# Reading an antibody interface on the RNA polymerase alpha C-terminal domain

## The target and the starting design

The target is the C-terminal domain of the RNA polymerase alpha subunit from Paracoccus, a domain that in bacteria helps the polymerase engage promoter DNA and activator proteins.

Target sequence: MTGPQDPAASPPQTDDQTAPVRADGGRIRSDAMAQAMQQFVQAGAYHRVAVKHLVLSARAREGLIRLGVENLQQLVDASDADLAREHLLDADSIAEIRAEQRRILPV

The binder is an antibody Fv, a heavy-chain variable domain paired with a light-chain one. Residues are numbered sequentially along each chain as shown, not by an antibody numbering scheme.

Starting design: VH: EVQLVESGGSVVQPGRALRLSCAASGITFSGGRMYWVRQAPGKGLEWLGVIIPNINITYYADSVKGRFTISRDNSKNTLYLQMNSLRIEDTAVYYCAKYLFLSIRGNLYRLVWGQGTTVTVSS VL: QSVLTQPRSVSGSPGQSVTISCTGTSSAVGGFDSVSWYQQHPGKAPKFMIYDVSKRASGVPDRFSGSKSGNTASLIISGLQAEDEADYYCSSDGPYFRLVFGGGTQLTVL

This is the structural model for those sequences.
């Protein structure tokens, strides 16, 4: 039973103990990147929090990639008008992005 | 051309309150970090706090936390600094500054500064 | 709170080069990844000069350049002119969008 309304609880990677990762390091790089991103979020180093690790729909993620938004600090500094220059980022996508920002940033 | 103009600086007694304004022109507030920074006479620059307007989150320097509050009014395109329980050491020129992207790709931006408003706290 | 250390003053002659250093003392979480430099003439607001270590702000002459090695950033001013006499501040990003300033360096052009 999935809980789609809590994107932060998504398990994009698993730390299961079953299988080693391949030599190209797909799982190992993914796990190390998740740990590093969590450390940066906890430390408030938002320029080191990559956009690819935010919990976003495919449309929102692709729109940010096309604009060249790479990290959370750039995303925070981008206006809604800046984001809207990309056609993929309609009003609903921008609202989604801002909700994810609020979820990550401490209140 | 984007411009920031601070106002509301005056001479006040210790323990009083004062509200500073930072009016933006040439842009409407829609995103990007905004800062309050001060400079005491003959001293360096001191960061006071930041607001992230598109999600209305604020962070403060320890020296002012609990006494100062940053807010904004989008209808007036104005940023505020509410200063309570003012102390003699709060005497300074107060600046606002705004982060503006020129180009997201390549990470090209400006930090636009206002001209400052002077607050003097004396008995 | 992080501290950025700058020399109190530096001096140079017209046409020479000077370097102003900015050293971080306590950041372990990448607070020195992005360093900015500001020029301030007496009675004026700071002017945004260099950002992201080495990028020049619009309208800043290319005789102003920035670099970084480890926890020390440098502002290099070549072809020194009388108008360059000012105070210079560095800043770095701190945690949670905080901004940390150096203490400032007074540049005198002799």
């Amino acid at each position: 039973m999935t809980g789609p309304q809590d994107p932060a609880a998504s398990p994009p990677q698993t730390d299961d103990q079953t299988a080693p990762v391949r030599a190209d390091g797909g799982r190992i790089r993914s796990d190390a990147m998740a740990q590093a991103m969590q450390q940066f979020v906890q430390a408030g180093a938002y320029h080191r929090v990559a956009v690819k690790h935010l919990v976003l729909s495919a449309r929102a993620r692709e729109g940010l990639i096309r604009l060249g938004v790479e990290n959370l600090q750039q995303l925070v500094d981008a206006s809604d008008a800046d984001l809207a220059r990309e056609h993929l980022l309609d009003a609903d996508s921008i609202a989604e992005i801002r909700a994810e920002q609020r979820r990550i940033l401490p209140v | 051309e984007v411009q920031l103009v601070e106002s509301g600086g005056s001479v006040v007694q210790p323990g009083r309150a004062l509200r500073l304004s930072c009016a933006a022109s040439g842009i409407t507030f829609s995103g990007g970090r905004m800062y309050w920074v001060r400079q005491a006479p003959g001293k360096g620059l001191e960061w006071l706090g930041v607001i992230i307007p598109n999600i209305n989150i604020t962070y403060y320097a320890d020296s002012v936390k609990g006494r100062f509050t940053i807010s904004r009014d989008n209808s007036k395109n104005t940023l505020y600094l509410q200063m309570n329980s003012l102390r003699i050491e709060d005497t300074a020129v107060y600046y606002c500054a705004k982060y503006l992207f020129l180009s997201i790709r390549g990470n090209l931006y400006r930090l636009v500064w206002g001209q400052g408003t002077t607050v003097t706290v004396s008995s | 709170q992080s501290v950025l250390t700058q020399p109190r003053s530096v001096s140079g002659s017209p046409g020479q080069s000077v370097t102003i250093s900015c050293t971080g003392t306590s950041s372990a979480v990448g607070g020195f990844d992005s360093v900015s430099w500001y020029q301030q003439h007496p009675g004026k607001a700071p002017k945004f000069m260099i950002y992201d270590v080495s990028k020049r702000a619009s309208g800043v002459p290319d005789r102003f350049s920035g670099s970084k090695s480890g926890n020390t950033a440098s502002l290099i001013i070549s072809g020194l002119q009388a108008e360059d006499e000012a105070d210079y501040y560095c800043s770095s990003d701190g945690p949670y969008f905080r901004l940390v300033f150096g203490g400032g360096t007074q540049l005198t052009v002799l």

Every structure and every binding outcome below is computed; none is measured.

In the starting model, the heavy chain covers the middle of the site. Heavy-chain Arg33 in CDR-H1 forms a salt bridge with the target's Asp77, while Ile52 in CDR-H2 rests on the target's Val76. Further along CDR-H2, Asn54 and Ile55 lie against the target's Arg98, and Ile57 and Tyr59 reach its C-terminal tail at Leu105 and Pro106. CDR-H3 runs over the target's 66–78 stretch through Phe101, Ile104, Arg105 and Asn107. On the light-chain side, Asp33 pairs with the target's Arg48, Tyr96 sits among Ala43, Gly44, Tyr46 and Pro106, and Phe97 fills a mostly greasy patch made by Tyr46, Gln73, Val76 and Leu105.

## CDR-L3 against the greasy patch

Round 1 combines heavy-chain N54A and F101H with light-chain F97T. Together they are predicted to be very harmful, and the starting design remains the current lead. Light-chain Phe97 packs on the target's Tyr46, Gln73, Val76 and Leu105; Thr97 keeps only a hydrogen bond to Gln73. Heavy-chain Ala54 loses the packing on Arg98, and His101 swaps contact with Gln74 for a hydrogen bond to Asp82. A likely reason is lost hydrophobic surface, though the round cannot say which replacement costs most.

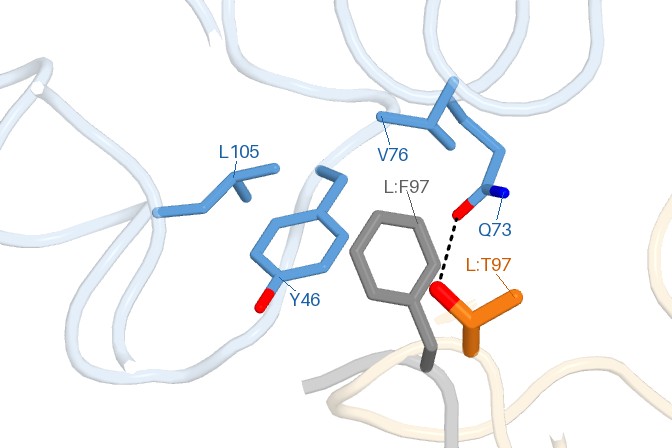
Light-chain F97T, with the old side chain in gray, the new one in orange and the target's Tyr46, Gln73, Val76 and Leu105 in blue. Dashes in these pictures mark polar contacts in a single prediction; the text counts only contacts that most of the models share.

Round 2 is light-chain F97E alone, and predicted binding is much weaker; the lead stays. Glu97 keeps contact with the target's Gln73 but gives up Tyr46, Val76 and Leu105, and its negative charge lies close to the target's Asp77. The whole binder also shifts in the model. Because this is a single replacement, the predicted loss belongs to it, and a charged side chain facing greasy neighbours and a like charge is a plausible cause.

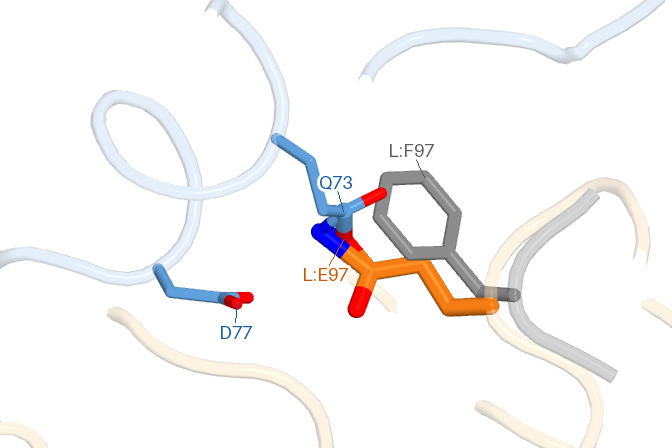
Light-chain F97E, with the old binder laid onto the new pose and the target's Gln73 and Asp77 drawn.

## The tip of CDR-H3

Round 3 is heavy-chain R105P, and it is predicted to be helpful, so Pro105 is carried forward. This is not because proline finds a partner: Arg105 hydrogen-bonds to the backbone of the target's Arg66, and Pro105 has no steady contact with the target. Instead the pose shifts. Heavy-chain Phe101 now reaches the target's Val69 and Asp82, and Tyr109 gains a hydrogen bond to the backbone of Gln74, while CDR-H2 gives up contacts with Arg98, Leu105 and Pro106. The contacts alone do not settle why the balance is favorable.

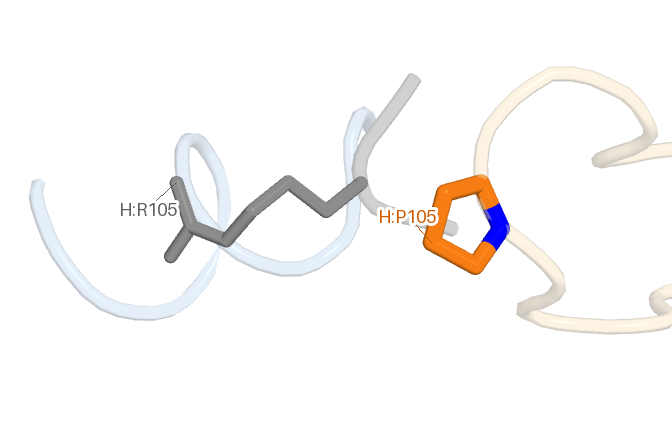
Heavy-chain R105P, with the old binder laid onto the new pose and no target residue close enough to be drawn.

Round 4 pairs heavy-chain F101L with P105R, which restores the original arginine. The pair brings a further predicted gain, and both replacements join the current lead. Phe101 touches the target's Leu67, Val69, Ala78 and Asp82; the smaller Leu101 keeps only Ala78. Arg105 recovers its hydrogen bond to the backbone of Arg66 and also packs on Gly68. As the pose shifts again, heavy-chain Asn54 and Ile55 regain the target's Arg98. Those recovered contacts may be part of the answer, but the two replacements cannot be separated here.

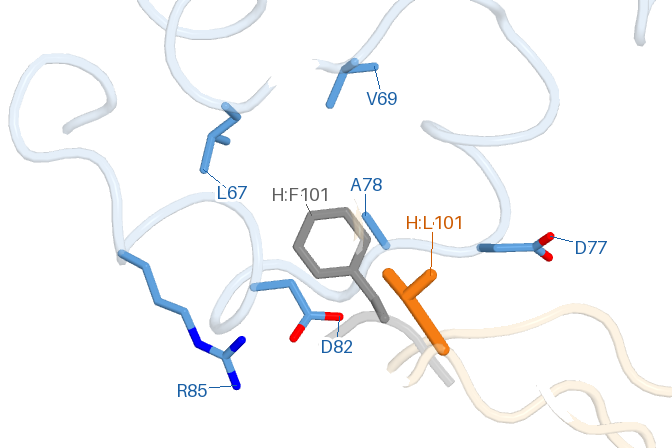
Heavy-chain F101L, with the target's Leu67, Val69, Asp77, Ala78, Asp82 and Arg85 drawn.

## CDR-H2 along the helix and the tail

Round 5 joins three heavy-chain replacements, I55S, I57W and I104M. The set is expected to hurt badly and is dropped. Ile55 packs on the target's Arg98, Gln101 and Arg102 and makes a backbone hydrogen bond to Arg102; Ser55 holds none of this. Trp57 keeps Leu105 and adds Arg102, and Met104 trades Gly68 for Leu67 and Asp82. The emptied position 55 is the clearest deficit, since serine is small and polar, but the blame remains shared.

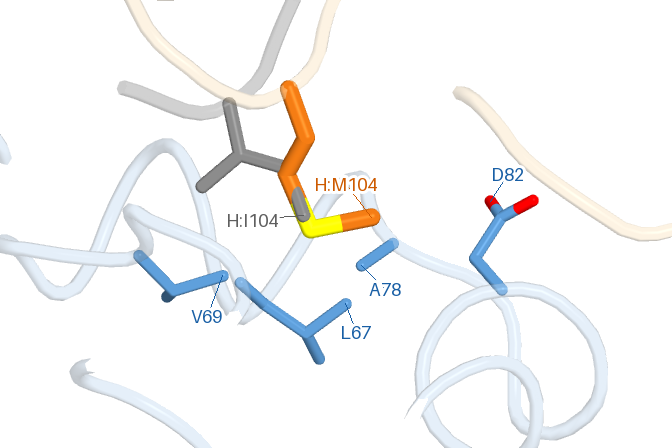
Heavy-chain I104M, with the old binder laid onto the new pose and the target's Leu67, Val69, Ala78 and Asp82 drawn.

Round 6 brings heavy-chain I52L and N54S together with light-chain V29I. It is expected to reduce affinity, and the lead is unchanged. In the current lead, Asn54 hydrogen-bonds to the backbone of the target's Val76 and Ala78; Ser54 keeps its packing on Arg98 but loses both bonds. Leu52 still sits on Val76, and light-chain Ile29 adds Ala43 to its contact with Phe40. Serine's shorter side chain may not reach what asparagine reaches, though the other two replacements could also contribute.

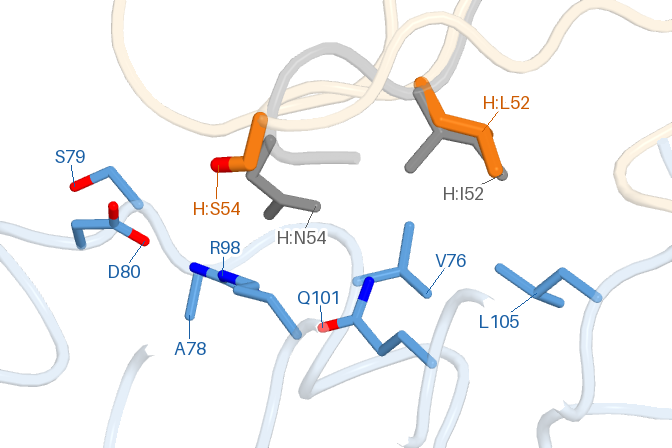
Heavy-chain N54S and I52L, with the target's Val76, Ala78, Ser79, Asp80, Arg98, Gln101 and Leu105 drawn.

## The light-chain edge and CDR-H1

Round 7 is light-chain Y96K by itself. It is predicted to be harmless, neither gain nor loss, and Tyr96 stays in the lead. Both side chains pack on the target's Pro106. Lys96 adds a hydrogen bond to the backbone of Val107 and a backbone hydrogen bond to Tyr46, while the heavy chain loses backbone bonds to Asp77 from Gly32 and Arg33. Gains and losses may roughly cancel.

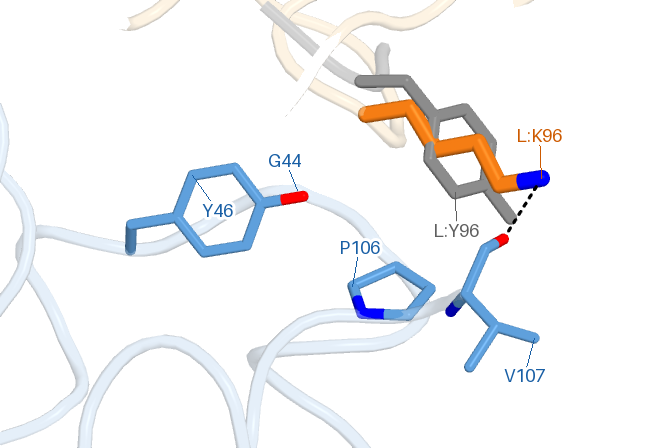
Light-chain Y96K, with the target's Gly44, Tyr46, Pro106 and Val107 drawn.

Round 8 combines heavy-chain G32P and I55L with light-chain D33Y. Predicted binding is about level with the lead, which is kept. Pro32 replaces a backbone hydrogen bond to the target's Asp77 with packing on the same residue. Leu55 keeps its contact with Arg98, Gln101 and Arg102 but not the backbone bond. Light-chain Tyr33 gives up the salt bridge with Arg48 and packs on His47. That a lost salt bridge shows no net cost is a useful caution, although a compensating effect within the set cannot be excluded.

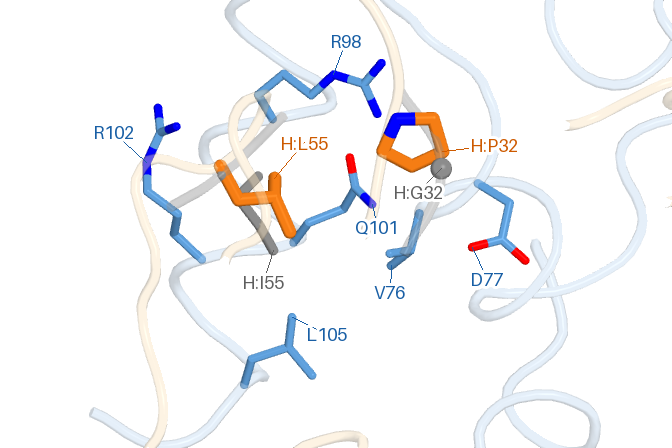
Heavy-chain I55L and G32P, with the target's Val76, Asp77, Arg98, Gln101, Arg102 and Leu105 drawn.

## The center of the heavy-chain surface

Round 9 is a heavy-chain trio, S30G, I52L and I104V. It gives a predicted loss and goes no further. Ile104 packs on the target's Gly68 and Val69 and makes a backbone hydrogen bond to Gln74; the smaller Val104 touches Leu67 and Asp82 and lacks that bond. Asn54 loses its bonds to the backbone of Val76 and Ala78 as the pose moves. Position 30 hardly meets the target either way, and Leu52 again keeps Val76. Reduced bulk at 104 may matter, but this is not isolated.

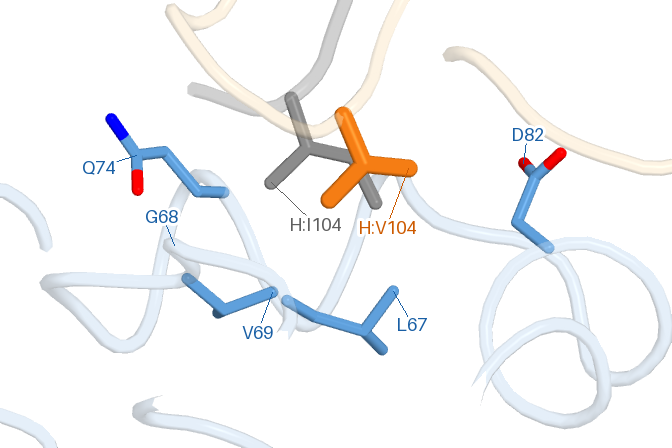
Heavy-chain I104V, with the target's Leu67, Gly68, Val69, Gln74 and Asp82 drawn.

Round 10 is heavy-chain I52Y alone, and it is expected to hurt a great deal; Ile52 remains. On paper the contacts improve, since Tyr52 keeps the target's Val76 and adds hydrogen bonds to Gln73 and Asp77. Yet the pose shifts, Arg33 loses its packing on Val76 and its backbone bond to Asp77, and Ile55 leaves Arg98. The larger side chain probably crowds a snug position. New hydrogen bonds do not guarantee a better predicted interface.

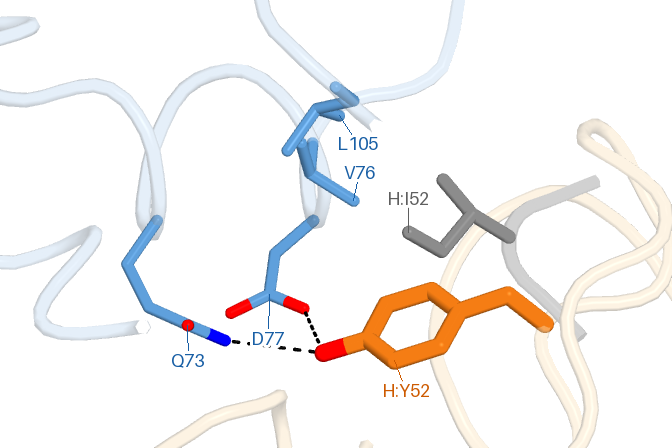
Heavy-chain I52Y, with the target's Gln73, Val76, Asp77 and Leu105 drawn.

Round 11 joins heavy-chain R33K and R105L with light-chain P95V. Predicted binding is weaker, and the lead holds. Lys33 preserves the salt bridge with the target's Asp77, but the packing on Val76 and the backbone bond to Asp77 disappear. Leu105 cannot replace the hydrogen bond that Arg105 makes to the backbone of Arg66. Val95, like Pro95, makes only light contact. Charge alone may not capture all that arginine does at 33, but the loss is shared among three replacements.

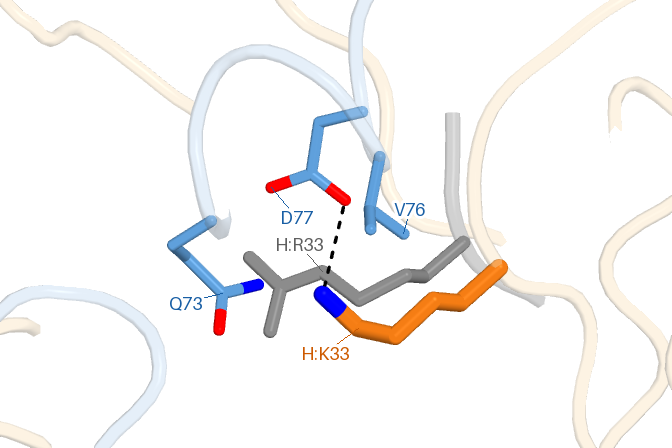
Heavy-chain R33K, with the target's Gln73, Val76 and Asp77 drawn.

Round 12 is heavy-chain L101Y alone, a large predicted loss, so Leu101 stays. Leucine packs on the target's Ala78, whereas Tyr101 moves onto Asp77. The pose shifts, and Asn54 and Ile55 both lose Arg98. A bulky aromatic here probably disturbs the fit that the smaller leucine allows.

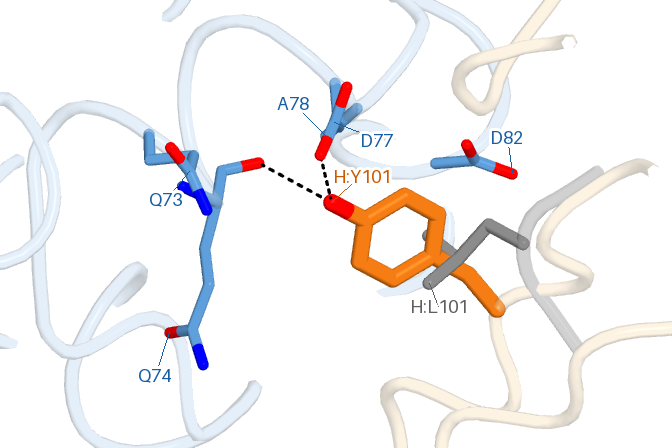
Heavy-chain L101Y, with the target's Gln73, Gln74, Asp77, Ala78 and Asp82 drawn.

## CDR-H3 and its flanks

Round 13 combines heavy-chain Y99M and R105Q with light-chain F97S. The combination is predicted to be harmful and is set aside. Ser97 exchanges packing on the target's Tyr46, Val76 and Leu105 for one hydrogen bond to Gln73. Gln105 loses the bond to the backbone of Arg66, while Met99 gains packing on Asp77. The small polar residue at 97 leaves greasy surface uncovered, a likely but unisolated part of the loss.

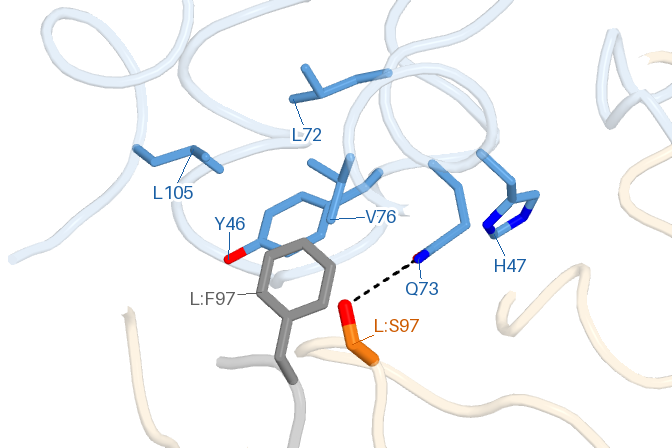
Light-chain F97S, with the target's Tyr46, His47, Leu72, Gln73, Val76 and Leu105 drawn.

Round 14 makes three heavy-chain replacements, Y59N, Y99W and I104F. They are expected to enhance affinity, and all three enter the current lead. Phe104 keeps the target's Gly68 and Val69 and the backbone bond to Gln74, and extends its packing to Leu67, Gln74 and Ala78. Nearby, Gly106 gains a backbone hydrogen bond to Glu70. Asn59 gives up Pro106, and Trp99 has no steady contact. The broad aromatic surface at 104 is the most visible gain, though the trio is untested apart.

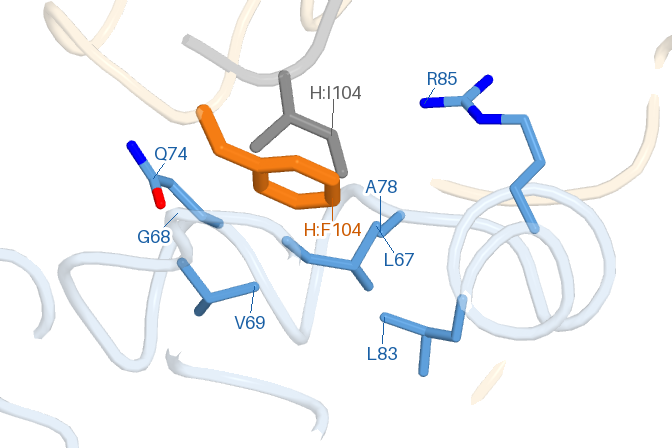
Heavy-chain I104F, with the target's Leu67, Gly68, Val69, Gln74, Ala78, Leu83 and Arg85 drawn.

Round 15 pairs heavy-chain N107S with light-chain G31Y. It makes no predicted difference, and the lead is retained. Ser107 keeps its hydrogen bond to the target's Gln74 and swaps Asn71 for Glu70. Tyr31 newly packs on Phe40, Ala43, Ala45 and Arg48, where Gly31 has no steady contact. The contacts do not explain why this added surface brings no benefit.

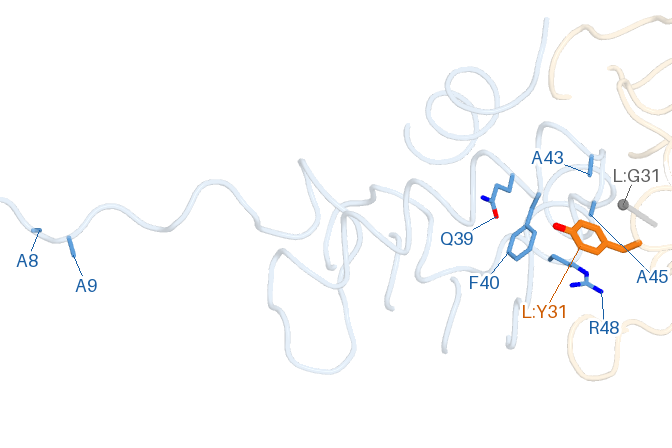
Light-chain G31Y, with the target's Ala8, Ala9, Gln39, Phe40, Ala43, Ala45 and Arg48 drawn.

The overall best is therefore the lead from round 14. It differs from the starting design by heavy-chain Y59N, Y99W, F101L and I104F, and its predicted binding is far stronger.

Final design: VH: EVQLVESGGSVVQPGRALRLSCAASGITFSGGRMYWVRQAPGKGLEWLGVIIPNINITNYADSVKGRFTISRDNSKNTLYLQMNSLRIEDTAVYYCAKWLLLSFRGNLYRLVWGQGTTVTVSS VL: QSVLTQPRSVSGSPGQSVTISCTGTSSAVGGFDSVSWYQQHPGKAPKFMIYDVSKRASGVPDRFSGSKSGNTASLIISGLQAEDEADYYCSSDGPYFRLVFGGGTQLTVL

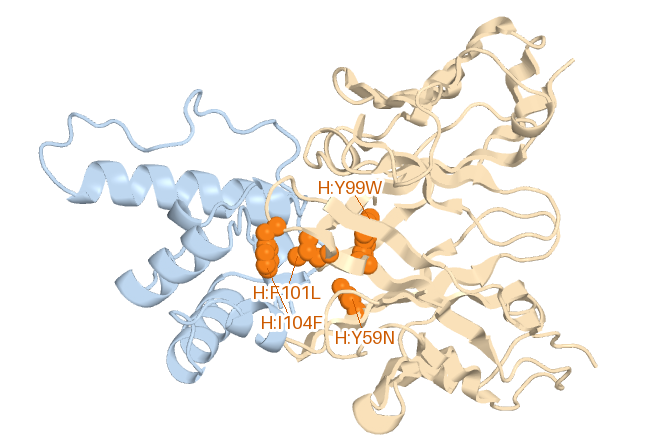
The whole final complex, with the target in pale blue, the binder in pale orange and the side chains that differ from the start as orange spheres.

## What this target wants from a binder

The predictions favor a large hydrophobic residue at light-chain 97, over the target's Tyr46, Val76 and Leu105. Glutamate fails there alone, and threonine and serine appear only in losing sets. Heavy-chain 52 favors isoleucine on Val76: tyrosine alone is costly, and leucine occurs only in losing combinations.

At heavy-chain 101, leucine is favored over tyrosine, the one clean comparison. At 104, phenylalanine arrives with a gain, while methionine and valine arrive with losses, so broad hydrophobic cover of the target's 67–78 stretch looks valuable but is not proven separately. Heavy-chain Arg33, opposite Asp77, and Asn54, near the backbone of Val76 and Ala78, are sensible to keep, with the same reservation. At 55, a greasy side chain seems preferable to serine.

Other positions look more forgiving. Light-chain 96 accepts tyrosine or lysine, and light-chain Asp33 can change within a neutral set. Heavy-chain 105 stays open: proline helps in one context, yet arginine returns with a later gain.

What to avoid is acidic charge near the target's Asp77, small polar residues over the greasy patch, and extra bulk at heavy-chain 52 or 101, even when it brings new hydrogen bonds.